Scientist: The target is the serine/threonine-protein kinase BtrW from Ruminococcus: MPIVCVDAVKENLPNVIEFATKTLGENADGKLIFELELICEEVFVNICNYAYGENVGKAEIEVSKLSDSIVIKFIDSGKKFNPLEIAEPNIHAPLEERSIGGLGIFMTKKLSDALSYERSNGKNIFTITKNF

The starting binder is a nanobody, numbered sequentially along its chain: ELQLVESGGGLVQAGGSLTVSCAASGFPFDTVFTGWSRQAPGKERELVAGIFRSGYLFYADTVKGRFTISRDNAKNTLYLQMNSLKPEDTAMYYCARLDRYPTVDPPYEWYWGQGTQVTVSG

Folding the sequences together gives this model.
């Protein structure tokens, strides 16, 4: 199962995205690629910003391609944090007043066909599935 | 108030170069995904290049190696440098912003300006 390990710094996002999209191969249409890039940005940047405080830790990205879906696991050894527990954003406020940070995980949830969180052996494991 | 104003379009010979620009007001470019889409007559709108909030760059396969997107945050301006232009690049080019909108499907909407025409003569 293909896996990559990178320092959890925003400068490594291109490596994460390239790894995930390369695994898609011939199934990669433009909309699918774009939506995966949105997901990867949100999930990986959250690890960079929040998993290790001021320290630099590692993120592991495991990608599996099934016949009609891609499964991506984002794994870190940082402090326990389940992004799925973030409160819903205030969608009734005018667009320019809405919190940008609060919308990312809800977008990820809607773009994914399945997602889950698990804390196991000192690691956060965030799994998304995207059908194609 | 949110506004996107494109400029710099025009007529150019095949093989030539052109830069289009987009001035934004009402939001900083580095807080959302922004980019360029295009629509040729009789074709669907195509996202050709973009910059994610993180700085990650997207390019459609049809323009990779020929187009360069960049952002000047101090001027709040987005640029698309188009090189090695082909007649098939002829289109209305729109500056675009992706708004996250969790109550729709897909959970985002595109917001774009009036466009600037690029015509490549062959």
């Amino acid at each position: 199962m293909p896996i990559v390990c990178v320092d959890a710094v925003k400068e490594n996002l291109p490596n994460v995205i390239e790894f995930a999209t390369k695994t898609l191969g011939e199934n990669a249409d433009g909309k699918l690629i774009f939506e995966l890039e949105l997901i990867c940005e949100e999930v990986f940047v959250n690890i960079c910003n929040y998993a290790y405080g001021e320290n630099v830790g590692k993120a592991e990205i495991e990608v599996s391609k099934l016949s009609d879906s891609i499964v991506i696991k984002f794994i870190d050894s940082g402090k326990k944090f389940n992004p799925l527990e973030i409160a819903e954003p205030n969608i009734h406020a005018p667009l320019e007043e809405r919190s940008i940070g609060g919308l990312g995980i809800f977008m990820t949830k809607k773009l994914s066909d399945a997602l889950s969180y698990e804390r196991s052996n000192g690691k956060n494991i965030f799994t998304i599935t995207k059908n194609f | 108030e949110l506004q996107l104003v494109e400029s710099g379009g025009g007529l150019v010979q095949a093989g030539g170069s052109l830069t289009v620009s987009c001035a934004a007001s009402g939001f900083p470019f580095d807080t959302v995904f922004t980019g360029w889409s295009r629509q040729a007559p009789g074709k669907e709108r195509e996202l050709v290049a973009g910059i994610f909030r993180s700085g990650y760059l997207f390019y459609a396969d049809t323009v990779k190696g020929r187009f360069t997107i960049s952002r000047d945050n101090a001027k709040n301006t987005l640029y698309l440098q188009m090189n090695s232009l082909k007649p098939e690049d002829t289109a209305m080019y729109y500056c675009a912003r992706l708004d996250r909108y969790p109550t729709v499907d897909p959970p985002y909407e595109w917001y774009w300006g009036q466009g600037t025409q690029v015509t490549v003569s062959g």

Colleague: All structures and effects here come from a prediction model rather than measurement, so real binding may differ.

Scientist: Does the Leu98Val + Pro102Leu design bind less or more avidly than its parent, the starting nanobody?

Colleague: About equally, by prediction, so the parent stays. Both edits are in CDR3. Valine keeps position 98's contact with the target's Phe34, while leucine at 102 covers target Ile91, Leu103 and Phe106 as proline does and adds Met107. Elsewhere some contacts form and others disappear, including those of binder Phe52 with target Leu38 and Glu41, so gains and losses may cancel.

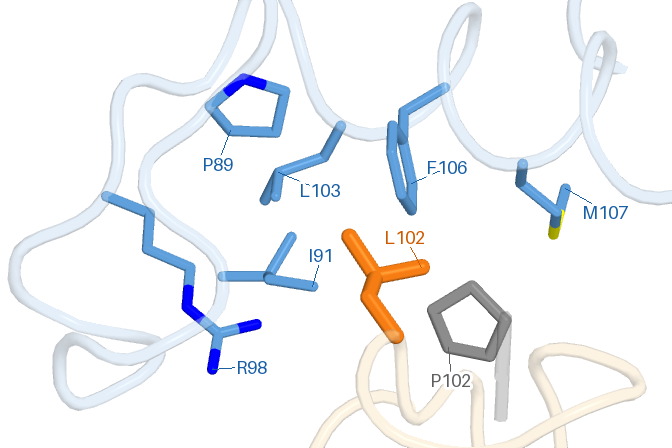
Pro102Leu near target Ile91, Leu103, Phe106 and Met107, with the old binder laid onto the new pose, the old side chain gray, the new orange and target residues blue. Each close-up shows one of several predicted models, with close polar atoms joined by dashes; the text follows the consensus of the predictions, so the two can differ.

Scientist: Arg53Gly + Tyr101Trp: keep or toss?

Colleague: Either, as predicted binding hardly moves; the parent stays. In CDR2, glycine preserves the backbone hydrogen bond to target Glu41 but gives up arginine's salt bridge with Glu42. In CDR3, tryptophan lies against target Arg98 just as tyrosine does. The salt bridge looks dispensable.

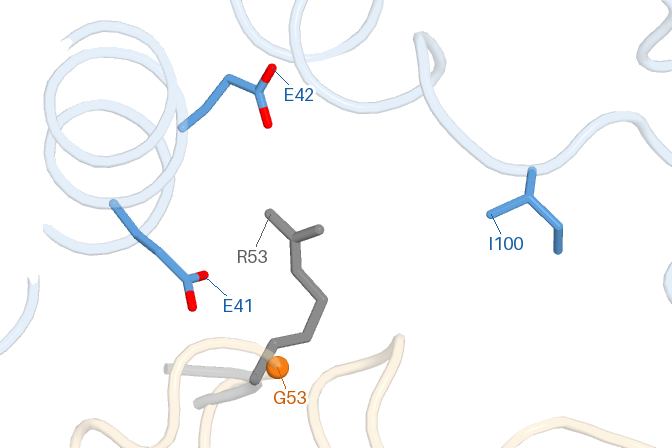
Arg53Gly beside target Glu41, Glu42 and Ile100.

Scientist: Does Arg100His + Pro107Phe strengthen or weaken the complex?

Colleague: Neither, in the model, and neither edit is carried forward. Histidine at CDR3 position 100 retains target Met107 but loses Leu103. Phenylalanine at 107 retains target Lys110 and Leu111 but loses Met107. Another hydrophobic ring seems an acceptable substitute for that proline.

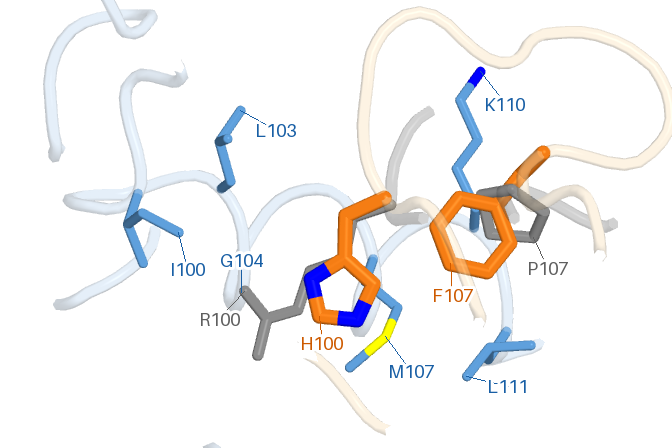
Arg100His + Pro107Phe with target Leu103, Met107, Lys110 and Leu111.

Scientist: Quick question: does Phe52Pro make the nanobody bind better?

Colleague: No, it is predicted to bind worse and is dropped. The parent's Phe52, in CDR2, rests against Phe34, Glu37, Leu38 and Glu41 on a target helix. The variant cannot be placed reliably, so its contacts are unknown. Proline probably covers less of that surface and may distort the loop.

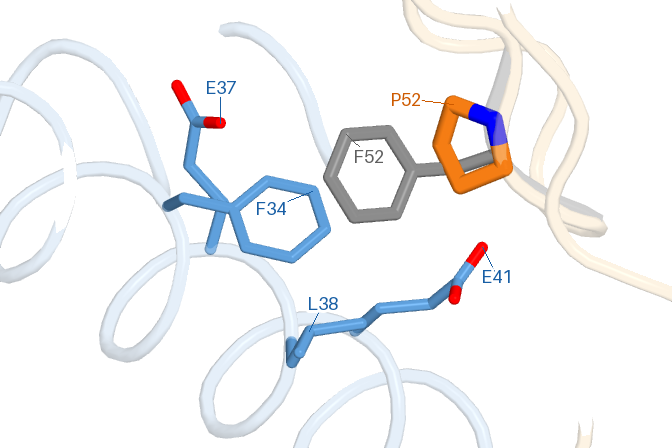
Phe52Pro laid onto the parent's pose, near target Phe34, Glu37, Leu38 and Glu41.

Scientist: Characterise the effect of Phe33Val + Arg100Pro on binding.

Colleague: Very favourable: predicted binding improves greatly, and this becomes the parent. In CDR1, Phe33 touches target Phe34, whereas valine only grazes Leu38. The binder's Phe58 and Tyr108 now reach Phe34, perhaps because there is more room. Proline at 100 keeps arginine's contacts with target Leu103 and Met107, and an uncharged, rigid ring plausibly suits that hydrophobic pair. The credit cannot be divided between the edits.

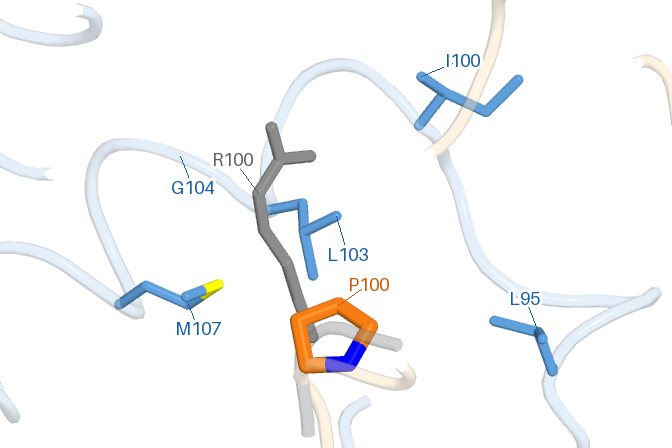
Arg100Pro beside target Leu103 and Met107.

Scientist: Does Pro100Arg + Pro106Gly bind less or more avidly than this new parent?

Colleague: Less avidly, the model says, so both prolines stay. Arginine gains a salt bridge with target Glu42 and keeps Met107, but leaves Leu103. Glycine loses position 106's contact with target Lys31. Removing two prolines may also loosen CDR3, and the new charge pair apparently cannot compensate.

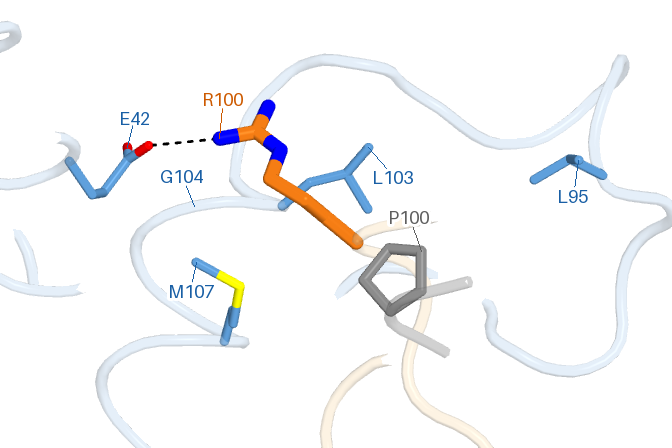
Pro100Arg with target Glu42, Leu103 and Met107.

Scientist: Phe52Arg: keep or toss, binding-wise?

Colleague: Toss; predicted binding is far worse. Arginine still reaches target Phe34, Glu37 and Leu38, and forms a salt bridge with Glu37, but no longer meets Glu41. The nanobody shifts, its Tyr56 losing target Ile17 and a hydrogen bond to Glu37, and its Pro100 losing Leu103. With proline also unfavourable, the aromatic ring at 52 seems important for seating the binder.

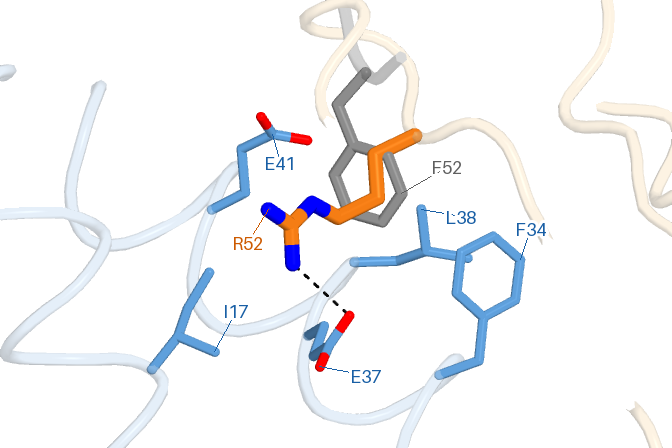
Phe52Arg among target Ile17, Phe34, Glu37, Leu38 and Glu41.

Scientist: Does Tyr56Phe + Tyr101Asn strengthen or weaken the complex?

Colleague: It is expected to do neither, so the parent stands. Without its hydroxyl, the CDR2 ring at 56 loses the hydrogen bond to target Glu37 and contact with Leu13, yet still lies against Pro14, Ile17 and Glu37. Asparagine at 101 gives up only glancing contacts with target Ile91 and Arg98. At 56, the ring probably matters more than the hydroxyl.

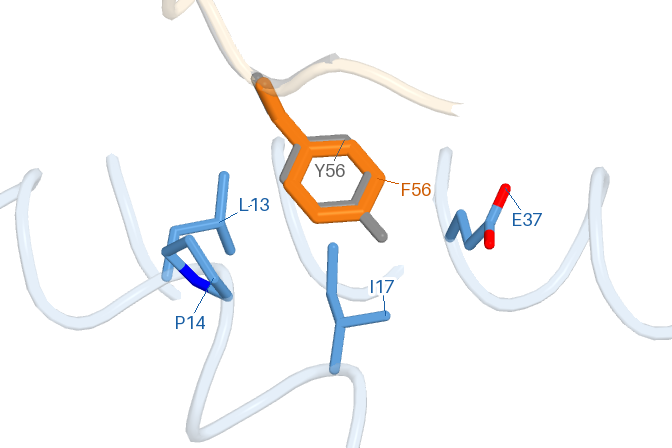
Tyr56Phe beside target Leu13, Pro14, Ile17 and Glu37.

Scientist: Does Val104Glu + Pro107Ser improve binding?

Colleague: No, computed binding is worse, and the pair is dropped. CDR3 position 104 has no stable target contact with either residue. Serine at 107 loses proline's hold on target Lys110 and Leu111, and the neighbouring binder Pro106 leaves target Lys31. A small polar group may suit that patch poorly, though the added glutamate could contribute.

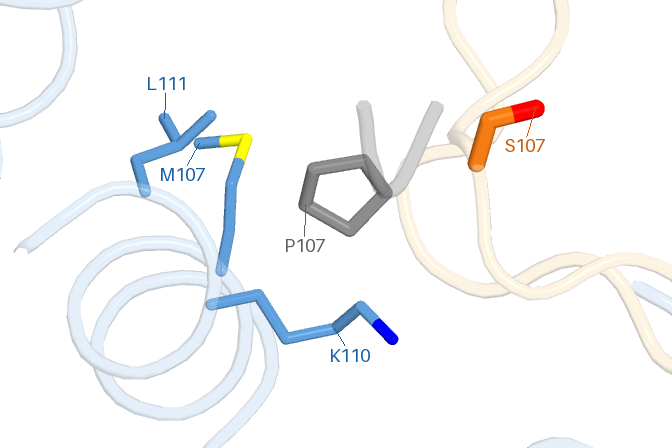
Pro107Ser near target Met107, Lys110 and Leu111.

Scientist: How would you characterise Pro100Arg + Pro107Ser?

Colleague: Very unfavourable: predicted binding suffers badly, so the parent remains. Neither new residue settles against the target, whereas the prolines cover its Leu103, Met107, Lys110 and Leu111. The binder moves, and its Pro106 and Tyr108 lose target Lys31 and Phe34, respectively. Changing both positions may deprive CDR3 of two footholds at once.

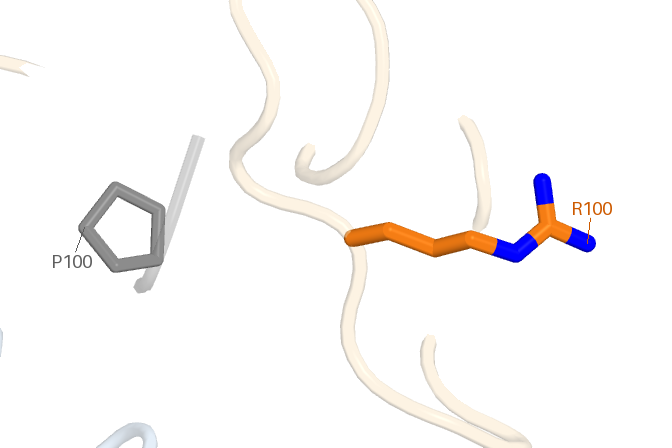
Pro100Arg with the old binder laid onto the new pose and no target residue close enough to draw.

Scientist: Is Phe29Val + Arg53Pro a less or more avid binder than the parent?

Colleague: More avid, by prediction, and it becomes the parent. Position 29, in CDR1, makes no lasting target contact before or after. Proline at 53 surrenders the salt bridge with target Glu42 and merely brushes Glu41. Binder Leu98 gains target Leu38, while binder Ser54 loses its packing against Glu41. These contacts don't readily explain the gain; a stiffer CDR2 is one possibility.

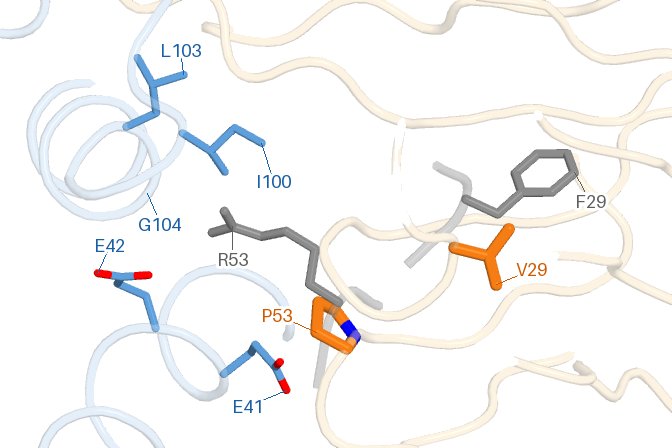
Phe29Val + Arg53Pro with target Glu41, Glu42 and Ile100.

Scientist: Keep or toss Thr103Phe?

Colleague: Either; modelled binding is about the same, so threonine stays. This CDR3 position faces a target loop, where phenylalanine trades contact with Ile91 for His92. Binder Pro100 also loses target Leu103. The extra bulk seems only to relocate contact.

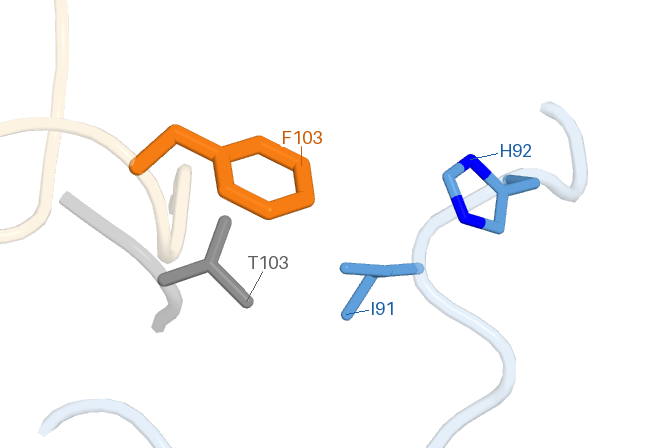
Thr103Phe beside target Ile91 and His92.

Scientist: Does Tyr108Phe strengthen or weaken the complex?

Colleague: Neither, as predicted, and tyrosine is retained. This CDR3 ring loses its hydrogen bond to target Glu35 and its contact with Leu111, but stays against Phe34, Leu38 and Met107. As at 56, aromatic packing appears to do most of the work.

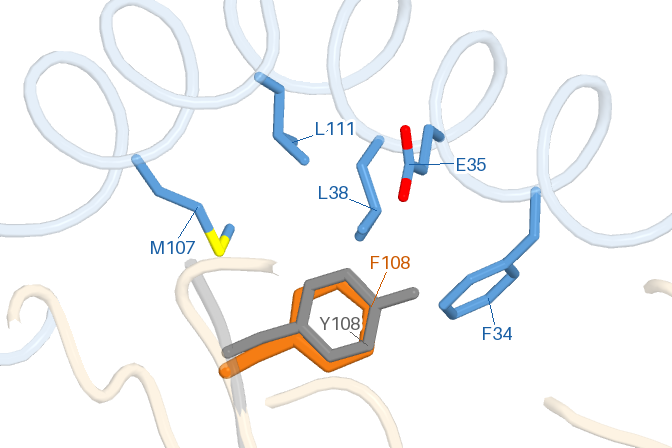
Tyr108Phe among target Phe34, Glu35, Leu38, Met107 and Leu111.

Scientist: Quick question: does Pro107Met + Tyr108Met bind better?

Colleague: No, it is expected to bind worse and is set aside. The pose changes, with binder residue 107 moving from target Met107, Lys110 and Leu111 over to Lys31, Phe34, Glu35 and Leu38. Methionine at 108 finds no stable contact, and binder Pro100 loses both its partners. Hydrophobicity alone seems insufficient here; flexible chains may lack the shape that the rings supply.

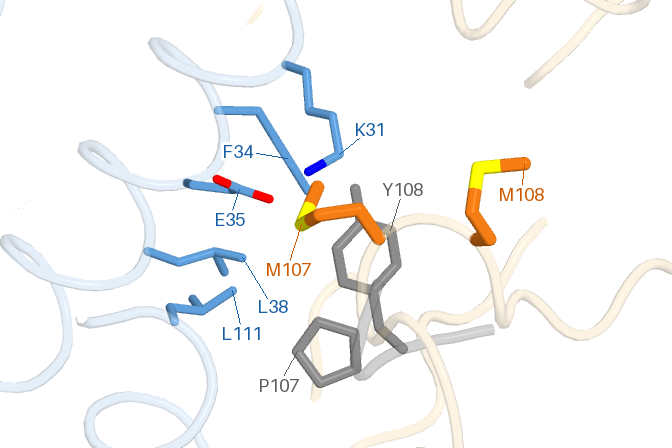
Pro107Met + Tyr108Met near target Lys31, Phe34, Glu35 and Leu38, with the old binder laid onto the new pose.

Scientist: Characterise the effect of Val33Phe + Pro53Lys.

Colleague: Unfavourable: computed binding suffers, and the parent stays. Lysine improves on proline's light touch with a backbone hydrogen bond to target Glu41 and a salt bridge with Glu42. Phenylalanine at 33 regains target Phe34, but binder Phe58 and Tyr108 lose it. That fits the idea that bulk at 33 crowds out more useful partners, although neither edit is isolated.

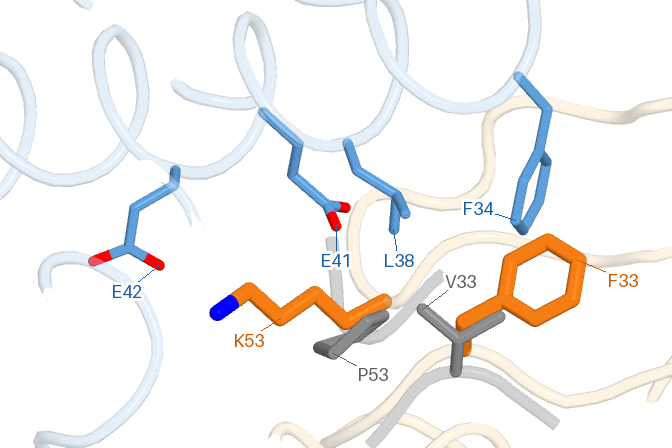
Val33Phe + Pro53Lys with target Phe34, Leu38, Glu41 and Glu42.

Scientist: Does Phe58Arg bind less or more avidly than the parent?

Colleague: More avidly, in the prediction, making it the new parent. Arginine at this CDR2 position preserves contact with target Phe34 and adds packing and a salt bridge with Glu37. Its hydrocarbon stem probably stands in for the ring while its charged tip reaches the acid. Unlike arginine at 52, it pairs with Glu37 without costing other contacts.

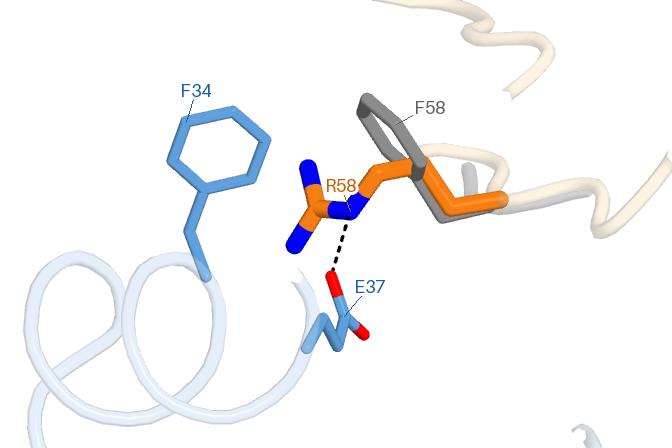
Phe58Arg beside target Phe34 and Glu37.

Scientist: Tyr101Val: keep or toss?

Colleague: Either; predicted binding is essentially unchanged, so tyrosine stays. Valine loses the contact with target Arg98, and binder Thr103 comes away from Ile91. Tryptophan and asparagine at 101 also appear in neutral designs, suggesting this side chain contributes little.

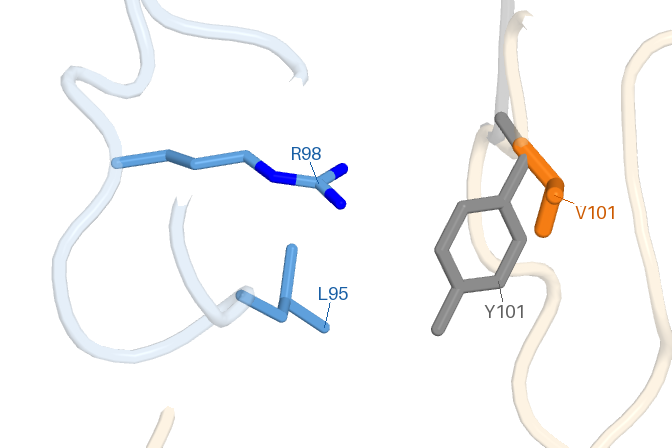
Tyr101Val near target Leu95 and Arg98.

Scientist: Which design ranks highest overall?

Colleague: The one carrying Phe29Val + Phe33Val + Arg53Pro + Phe58Arg + Arg100Pro. Its interface is modelled with confidence, and it is predicted to bind far better than the start: ELQLVESGGGLVQAGGSLTVSCAASGFPVDTVVTGWSRQAPGKERELVAGIFPSGYLRYADTVKGRFTISRDNAKNTLYLQMNSLKPEDTAMYYCARLDPYPTVDPPYEWYWGQGTQVTVSG

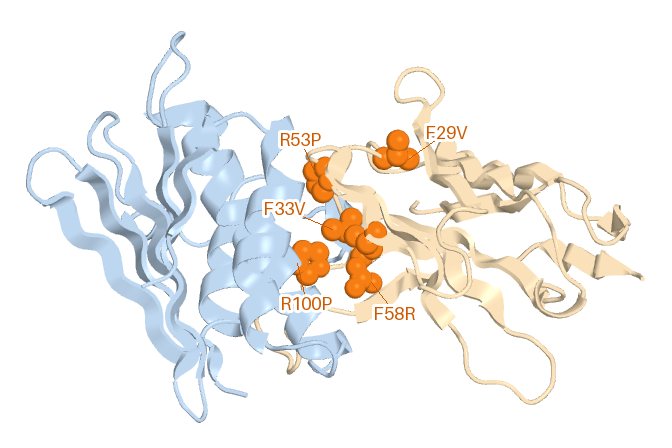
The whole final complex, with the target pale blue, the binder pale orange and side chains that differ from the start as orange spheres.

Scientist: What does this target want from a binder?

Colleague: The predictions favour close packing on its helices, especially around Phe34 and Leu38 and from Leu103 to Leu111. On the binder, that means phenylalanine at 52 and aromatic rings at 56 and 108, with their hydroxyls optional. They favour arginine at 58, beside target Glu37, and prolines at 100 and 107, though phenylalanine seems tolerated at 107. Valines at 29 and 33 and proline at 53 belong to the best design, but like those CDR3 prolines they are judged only through paired edits. Positions 101 and 103 look permissive.

The predictions argue against arginine or proline at 52, and against combinations that restore bulk at 33, put serine at 107 or replace the rings at 107 and 108 with methionines. Salt bridges to target Glu42 bring no evident predicted benefit, and added charge looks useful only where the surrounding packing survives.